The target was a guanylate cyclase domain-containing protein from Actinomycetota: MFTDLVGFSSWALRAGDDQVLRLVRAVTRISEDAVNRHHGTMVKSLGDGHMAVFADTAAAVAACHEMAGSVPSVDVGGDRPQLRTGVHSGHPRVVRRDYLGVDVNIAARVAAAANGGEVLVSGPALENLDRERYVVRRRRAFRAKGTPADLEVFAVVPRHPGG

The starting design was a 69-residue minibinder: SNPGDFGFFVDRNLRIARAEGYSTRQMKQFFFKMLRVFLRMLKRDGIDTPQNIRALKAALAAVYRKIFN

Backbone model:
Amino acid sequence: MFTDLVGFSSWALRAGDDQVLRLVRAVTRISEDAVNRHHGTMVKSLGDGHMAVFADTAAAVAACHEMAGSVPSVDVGGDRPQLRTGVHSGHPRVVRRDYLGVDVNIAARVAAAANGGEVLVSGPALENLDRERYVVRRRRAFRAKGTPADLEVFAVVPRHPGG
Amino acid sequence: SNPGDFGFFVDRNLRIARAEGYSTRQMKQFFFKMLRVFLRMLKRDGIDTPQNIRALKAALAAVYRKIFN
Repeated sequence: MFTDLVGFSSWALRAGDDQVLRLVRAVTRISEDAVNRHHGTMVKSLGDGHMAVFADTAAAVAACHEMAGSVPSVDVGGDRPQLRTGVHSGHPRVVRRDYLGVDVNIAARVAAAANGGEVLVSGPALENLDRERYVVRRRRAFRAKGTPADLEVFAVVPRHPGG
Repeated sequence: SNPGDFGFFVDRNLRIARAEGYSTRQMKQFFFKMLRVFLRMLKRDGIDTPQNIRALKAALAAVYRKIFN
């Protein structure tokens, strides 16, 4: 799982240092709480961007939706911050407490393609998701350097329980 | 909690900014703003030890060389 804030660099250049600090701390707390609540492990938790790992896609997606719902409530002087998130499943190499390899790069690229408030899931990650709990829509125009040319990416939205 | 995590964040955002067509000047402005913000974060959290400050500056210096050189 990767997350970041839409337009963070542009906003940070205009904002005061204290506003940037406040936003970064609030988003970090929201993200850490959501990751822990859904039994994930935060790998990198700094700035507006976070990287975490989960045992399954459903846990990652649930954490992403919780964060995406909570982040807009952070007070940053009248703007509503928007989180974008990407989930990929693969076999990254673990070096110390860090995760390396092509699958980590794919997850980051998937997140960067998301719109504000959107949760994107790669094809491999989607295989483990309960389709009765989610509406899944393919993103037709996904292209990113360093990803397989045939990689499919999907927007995932919670469905009403009971399906 | 590792100073390398600050480096990862700045490196990722600078690469995104470059891909979106930001000027080198804007990217450097962002870099130095984030250095100030992270130094303030260490101070507010009470972990602004000489070791942590040195580690933060070293991690960001490595990113600066990688991105701008």

The site had two adjoining parts. On the target's helical side, Phe8, Ala12, Leu13, Val20, Leu21 and Val24 formed a nonpolar surface, accompanied by the charges of Asp17, Asp18 and Arg25. Beside it lay Asp4 and a stretch of strand and loop from Lys44 to Asp48. The binder's first helix mainly faced this stretch, and its second covered the helical side. All structures here were computed models, and all binding outcomes were predictions drawn from them, not measurements.

## Step 1: Phe8 to Glu

Replacing binder phenylalanine 8 with glutamate seemed to do nothing for predicted binding. The ring had rested against target Phe2 and Lys44. Glutamate gave up Phe2 but formed a salt bridge with Lys44, while binder Arg12 gained one with target Asp48. The gains and the loss may have cancelled, and the starting design was kept.

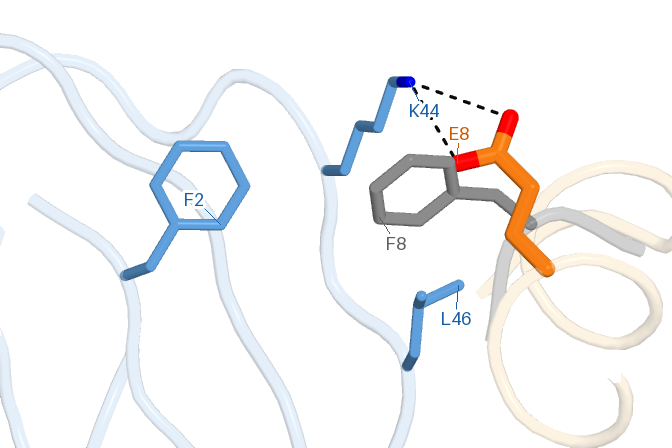
Binder phenylalanine 8 (gray) to glutamate (orange), with target Phe2, Lys44 and Leu46 in blue. In every panel, a dashed line is a polar contact in that particular model; only those that persist from model to model count as bonds in the text.

## Step 2: Phe9 to Leu

With binder phenylalanine 9 changed to leucine, the modelled interface became neither stronger nor weaker. The smaller side chain still met target Leu46, Gly47 and Asp48, but no longer reached target Phe8. An aromatic ring was apparently dispensable here, though leucine offered no advantage and was not retained.

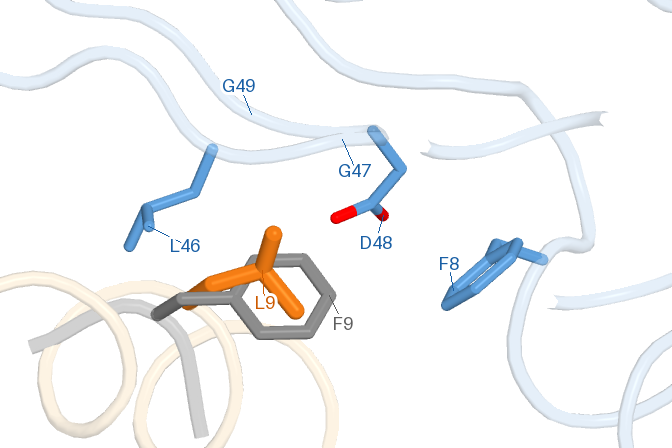
Binder phenylalanine 9 to leucine, with target Phe8 and Leu46 through Gly49.

## Step 3: Phe6 to Glu

Changing binder phenylalanine 6 to glutamate likely left complex formation unaffected, according to the prediction. Phenylalanine had made no consistent contact with the target, whereas glutamate lay against target Leu46. A leucine side chain offers a carboxylate no polar partner, which may be why the contact added little. Phenylalanine stayed.

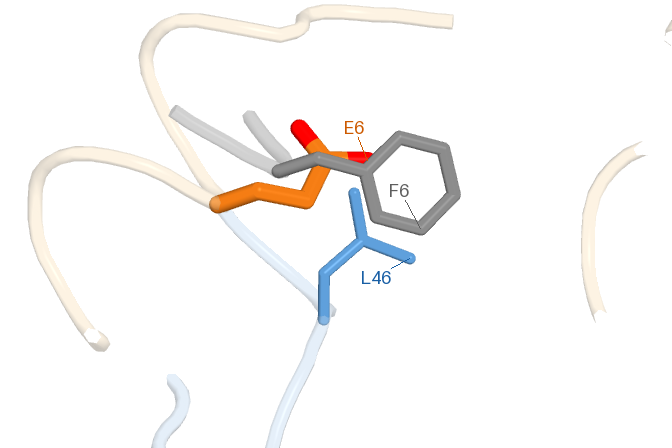
Binder phenylalanine 6 to glutamate, with target Leu46.

## Step 4: Gln29 to Ala

Trimming binder glutamine 29 to alanine appeared to make no difference to computed binding. Both residues only grazed target Leu13 from the second helix, so the amide probably had little interfacial work to do. The replacement was set aside.

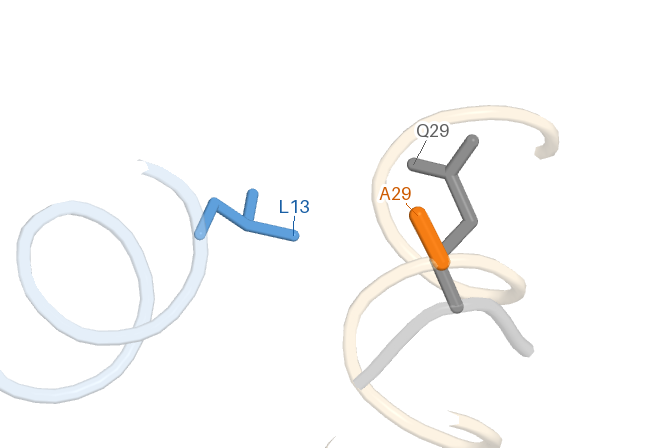
Binder glutamine 29 to alanine, with target Leu13.

## Step 5: Phe6 to Ile

With isoleucine in place of binder phenylalanine 6, the interface was predicted to be about as strong as before. Isoleucine picked up a contact with target Leu46, but on the second helix binder Met34 lost target Val20 and binder Met41 lost target Val24. Packing may simply have been redistributed, and the starting design remained the best so far.

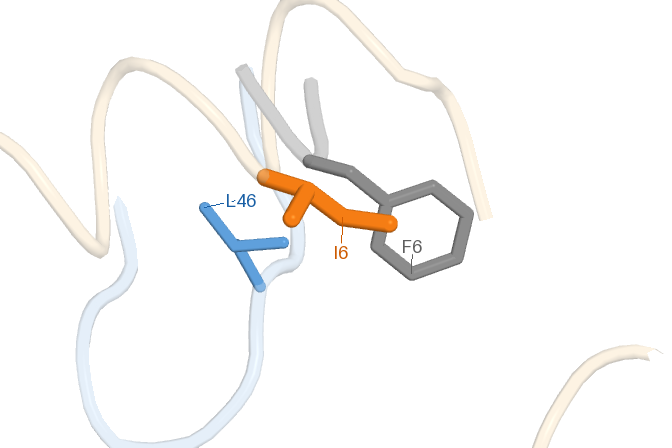
Binder phenylalanine 6 to isoleucine, with target Leu46.

## Step 6: Phe9 to Met

Changing binder phenylalanine 9 to methionine likely favored complex formation, by the prediction. Methionine let go of target Gly47 but kept Leu46, Asp48 and, unlike leucine, target Phe8. Its flexible, unbranched chain may have spanned the gap between the target's helix and loop more comfortably than a rigid ring. Met9 was carried forward.

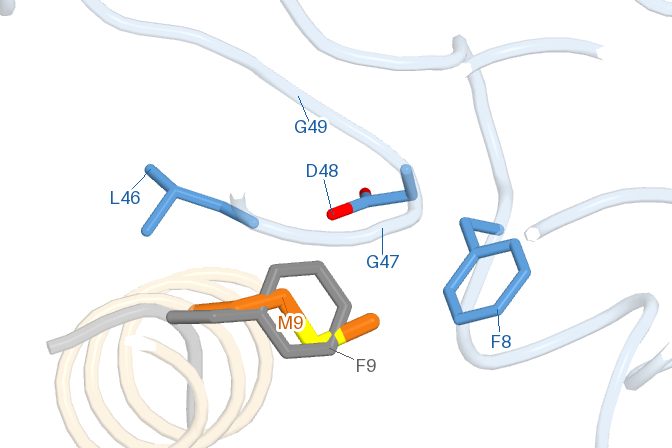
Binder phenylalanine 9 to methionine, with target Phe8 and Leu46 through Gly49.

## Step 7: Phe6 to Arg

Replacing binder phenylalanine 6 with arginine seemed to help predicted binding. In the Met9 design the ring only brushed target Ser45. Arginine made a hydrogen bond to that residue's backbone, and binder Asp5 gained one as well. Arginine's long side chain can donate hydrogen bonds, which plausibly set it apart from glutamate and isoleucine, although those were tried before Met9 was present. Arg6 joined the best design so far.

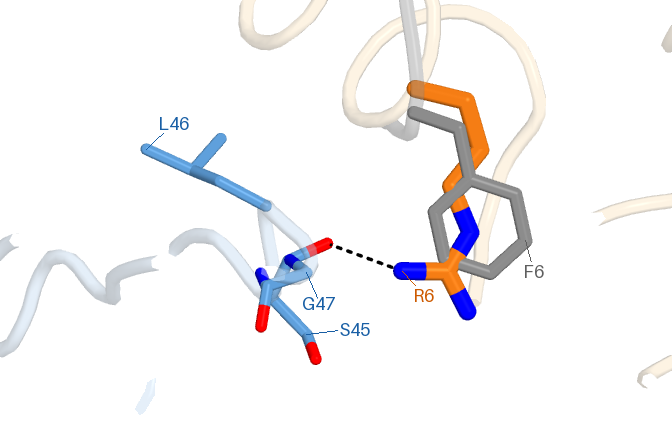
Binder phenylalanine 6 to arginine, with target Ser45, Leu46 and Gly47.

## Step 8: Asp5 to Lys

When binder aspartate 5 became lysine, the modelled interface grew much weaker. Aspartate had sat against target Lys44 and Leu46 and hydrogen-bonded to the Ser45 backbone. Lysine kept only the contact with Lys44. Losing the backbone bond while setting one positive charge beside another was the probable cost, and Asp5 stayed.

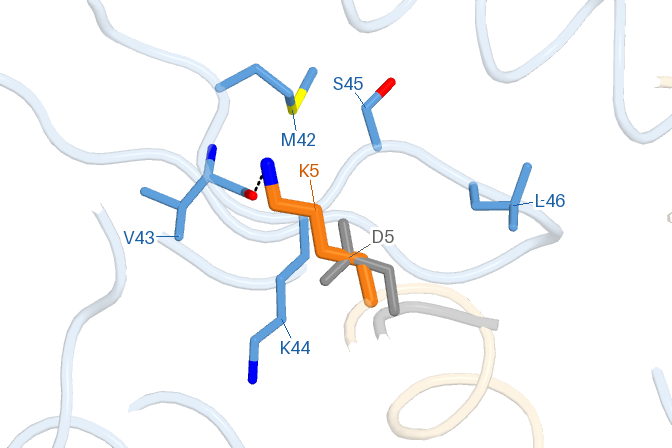
Binder aspartate 5 to lysine, with target Met42 through Leu46.

## Step 9: Gln26 to Met

Changing binder glutamine 26 to methionine was predicted to leave complex formation essentially unaffected. On the second helix, a glancing touch on target Leu13 became proper packing. Methionine suits a leucine neighbor, but this extra contact apparently mattered little, and glutamine was kept.

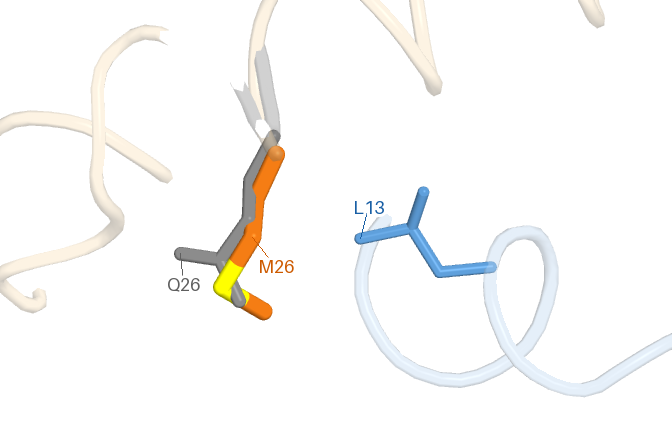
Binder glutamine 26 to methionine, with target Leu13.

## Step 10: Phe8 to Glu

Binder phenylalanine 8 to glutamate, now made alongside Met9 and Arg6, seemed to help computed binding. In this background the ring lay only against target Leu46. Glutamate preserved that contact and added both packing and a salt bridge with target Lys44. In step 1 the same replacement had cost a contact with target Phe2, whereas here there was none to lose, which may explain the different outcome. Glu8 was carried forward.

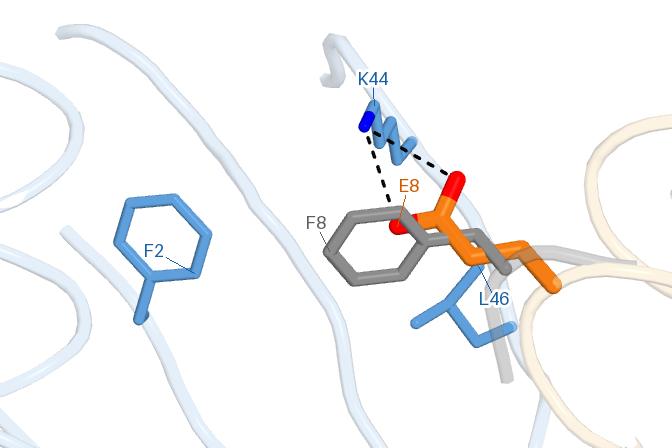
Binder phenylalanine 8 to glutamate, with target Phe2, Lys44 and Leu46.

## Step 11: Phe30 to Thr

With binder phenylalanine 30 changed to threonine, the predicted interface became weaker. From the second helix, the ring had covered target Phe8, Ser9, Ala12 and Leu13, while threonine scarcely reached Leu13. Binder Asn13 gained a contact with target Phe8, and binder Lys33 a hydrogen bond to the backbone of target Ala12. These apparently could not make up for a broad nonpolar surface, so Phe30 stayed.

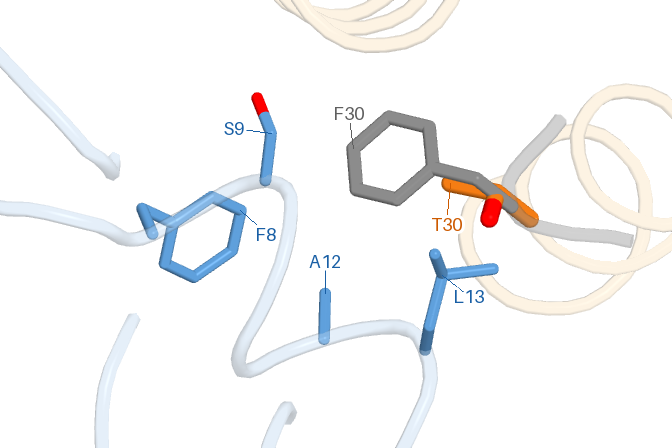
Binder phenylalanine 30 to threonine, with target Phe8, Ser9, Ala12 and Leu13.

## Step 12: Arg12 to Lys

Changing binder arginine 12 to lysine likely favored complex formation in the model. Arginine had formed salt bridges from the first helix to both target Asp4 and Asp48, and lysine kept only the one to Asp48. The contacts alone did not explain why that should be better. Lys12 entered the best design so far.

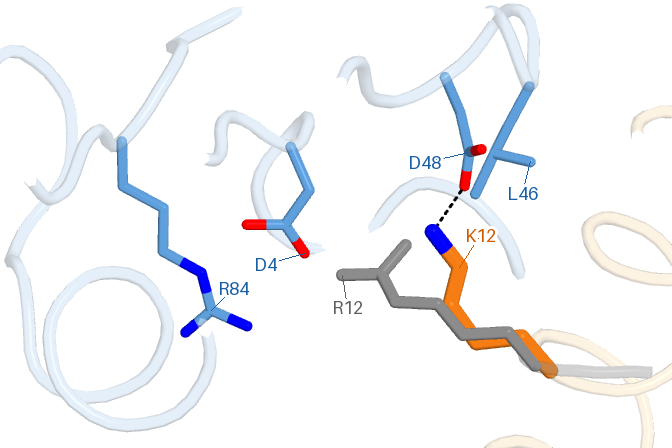
Binder arginine 12 to lysine, with target Asp4, Leu46, Asp48 and Arg84.

## Step 13: Asn13 to Leu

Replacing binder asparagine 13 with leucine seemed to hurt predicted binding badly. Asparagine, on the first helix, had touched target Ser9 and hydrogen-bonded to target Asp48. The leucine variant could not be placed reliably, so its contacts were uncertain. Leucine is similar in size but cannot make that hydrogen bond, which suggested that the polar amide mattered. Asn13 was kept.

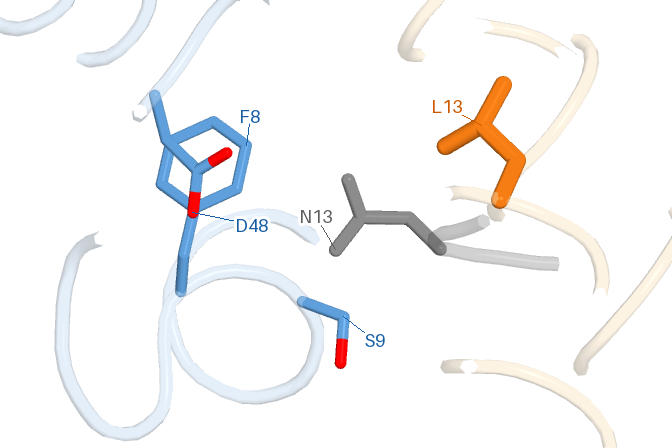
Binder asparagine 13 to leucine, with target Phe8, Ser9 and Asp48.

## Step 14: Lys12 to His

With histidine in place of binder lysine 12, the computed interface became far weaker. The salt bridge to target Asp48 disappeared, and histidine only skimmed target Asp4. Binder Asn13 also lost target Ser9 and binder Arg44 lost target Arg25, although binder Lys33 gained target Leu13. Histidine is shorter than lysine or arginine and mostly neutral, so the position probably needed both reach and charge. Lys12 stayed.

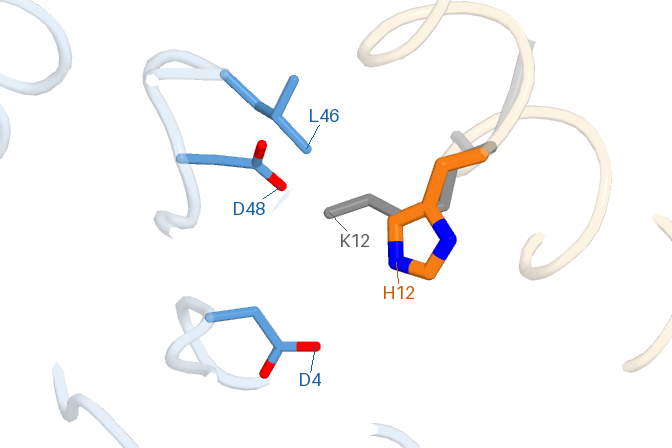
Binder lysine 12 to histidine, with target Asp4, Leu46 and Asp48.

## Step 15: Arg44 to Ser

Changing binder arginine 44 to serine likely had no effect on predicted complex formation. Arginine, on the second helix, had leaned on target Leu21 and Arg25, bringing two positive charges close together. Serine exchanged that packing and repulsion for a hydrogen bond to Arg25. The trade appeared to be even, and arginine remained.

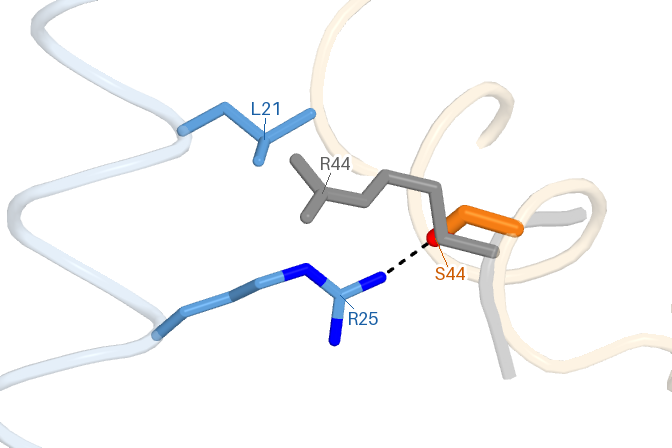
Binder arginine 44 to serine, with target Leu21 and Arg25.

## Step 16: Phe38 to Lys

Replacing binder phenylalanine 38 with lysine appeared to do severe harm to modelled binding. The ring had made only marginal contact with target Leu46, and lysine found no lasting partner. Binder Arg44 gained a salt bridge with target Asp18, but binder Asp5 lost its contacts with target Lys44 and Ser45, including the backbone hydrogen bond. A charge on the second helix may have upset the binder's own packing and shifted the first helix. Phe38 was kept.

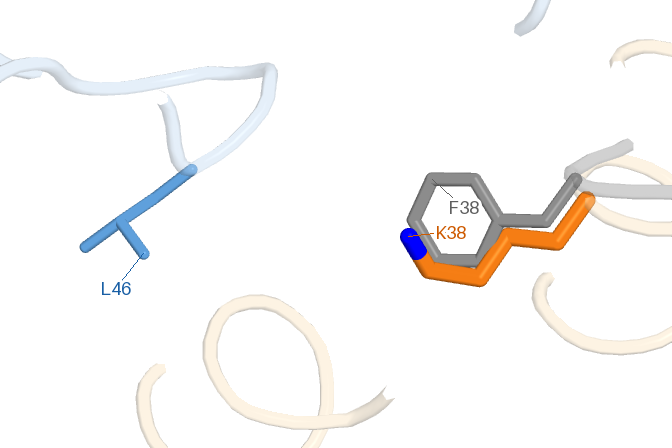
Binder phenylalanine 38 to lysine, with target Leu46.

## Step 17: Phe38 to Leu

When binder phenylalanine 38 became leucine, the predicted strength of the interface hardly moved. Like lysine, leucine made no consistent target contact. Binder Ser1 and Arg6 gained hydrogen bonds to the backbones of target Ser45 and Leu46, respectively, while binder Met9 lost target Phe8. The contrast with lysine suggested that position 38 needed to be hydrophobic, though not necessarily aromatic. The replacement was not adopted.

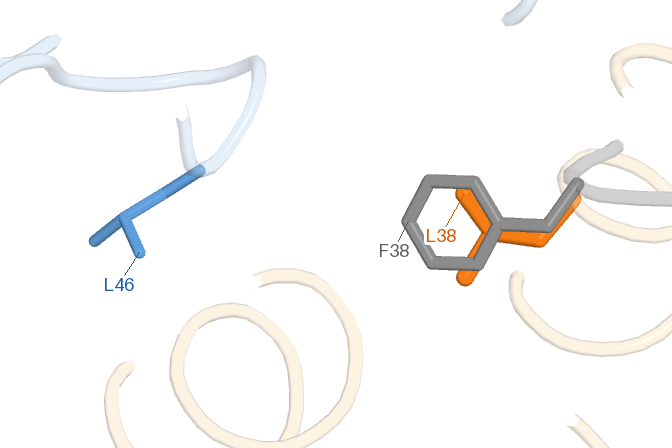
Binder phenylalanine 38 to leucine, with target Leu46.

## Step 18: Arg44 to Asp

Changing binder arginine 44 to aspartate likely left complex formation as it was, by the prediction. Reversing the charge removed the repulsion with target Arg25, but the short aspartate only grazed Arg25 and Leu21 and formed no salt bridge. As with serine, relief from repulsion may have been offset by lost packing. Arg44 stayed.

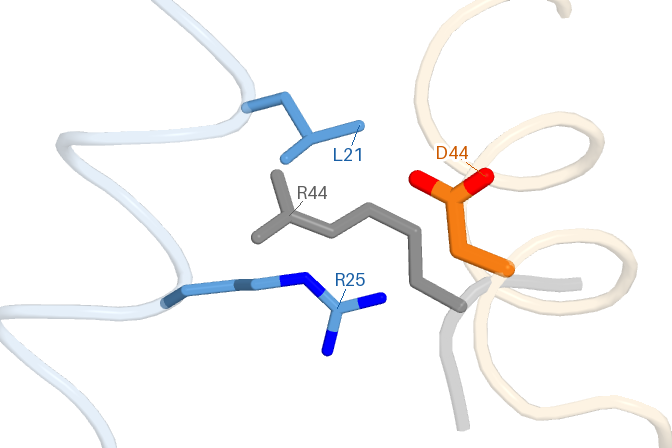
Binder arginine 44 to aspartate, with target Leu21 and Arg25.

## The final design

The best design overall came from step 12 and was predicted to bind far better than the start: SNPGDRGEMVDKNLRIARAEGYSTRQMKQFFFKMLRVFLRMLKRDGIDTPQNIRALKAALAAVYRKIFN

It carried four replacements, all on the first helix: phenylalanine 6 to arginine, phenylalanine 8 to glutamate, phenylalanine 9 to methionine and arginine 12 to lysine. Its interface was modelled with confidence.

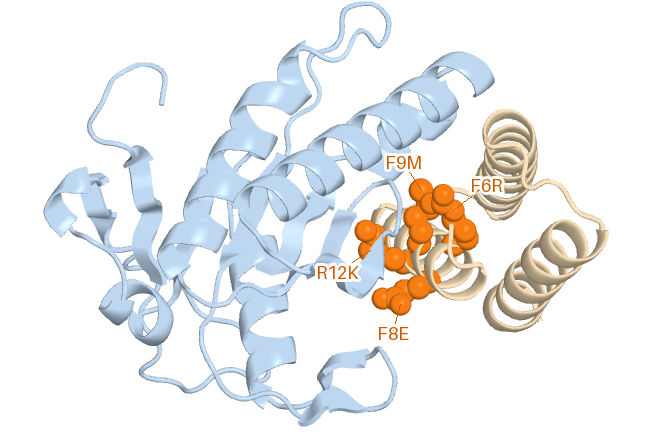
The final complex, with the target in pale blue, the binder in pale orange and the side chains that differ from the start as orange spheres.

## What this target wants

Against the target's strand and loop, the predictions favored a largely polar helix. Binder Asp5 bonded to the backbone of target Ser45, binder Glu8 paired with target Lys44, and binder Lys12 and Asn13 both engaged target Asp48. Among them, a flexible methionine at position 9 reached target Phe8 and Leu46. Arginine was preferred at position 6, although its hydrogen bond was not among the final model's contacts, and Glu8 helped only in the design that already had Met9 and Arg6.

Against the helical side, the predictions favored a large nonpolar residue at binder position 30. Binder Met34, Val37 and Met41 covered the hydrophobic surface, while binder Lys33, Arg36 and Arg40 paired with target Asp17 or Asp18, and binder Asp45 with target Arg25. Those seven positions were never varied, so their importance was inferred from contacts alone. Binder positions 26, 29 and 44 tolerated the replacements tried.

The predictions argued against lysine at binder position 5, histidine at 12, a nonpolar substitute for Asn13 and a small polar residue at 30. They also favored keeping position 38 hydrophobic, even though it hardly met the target.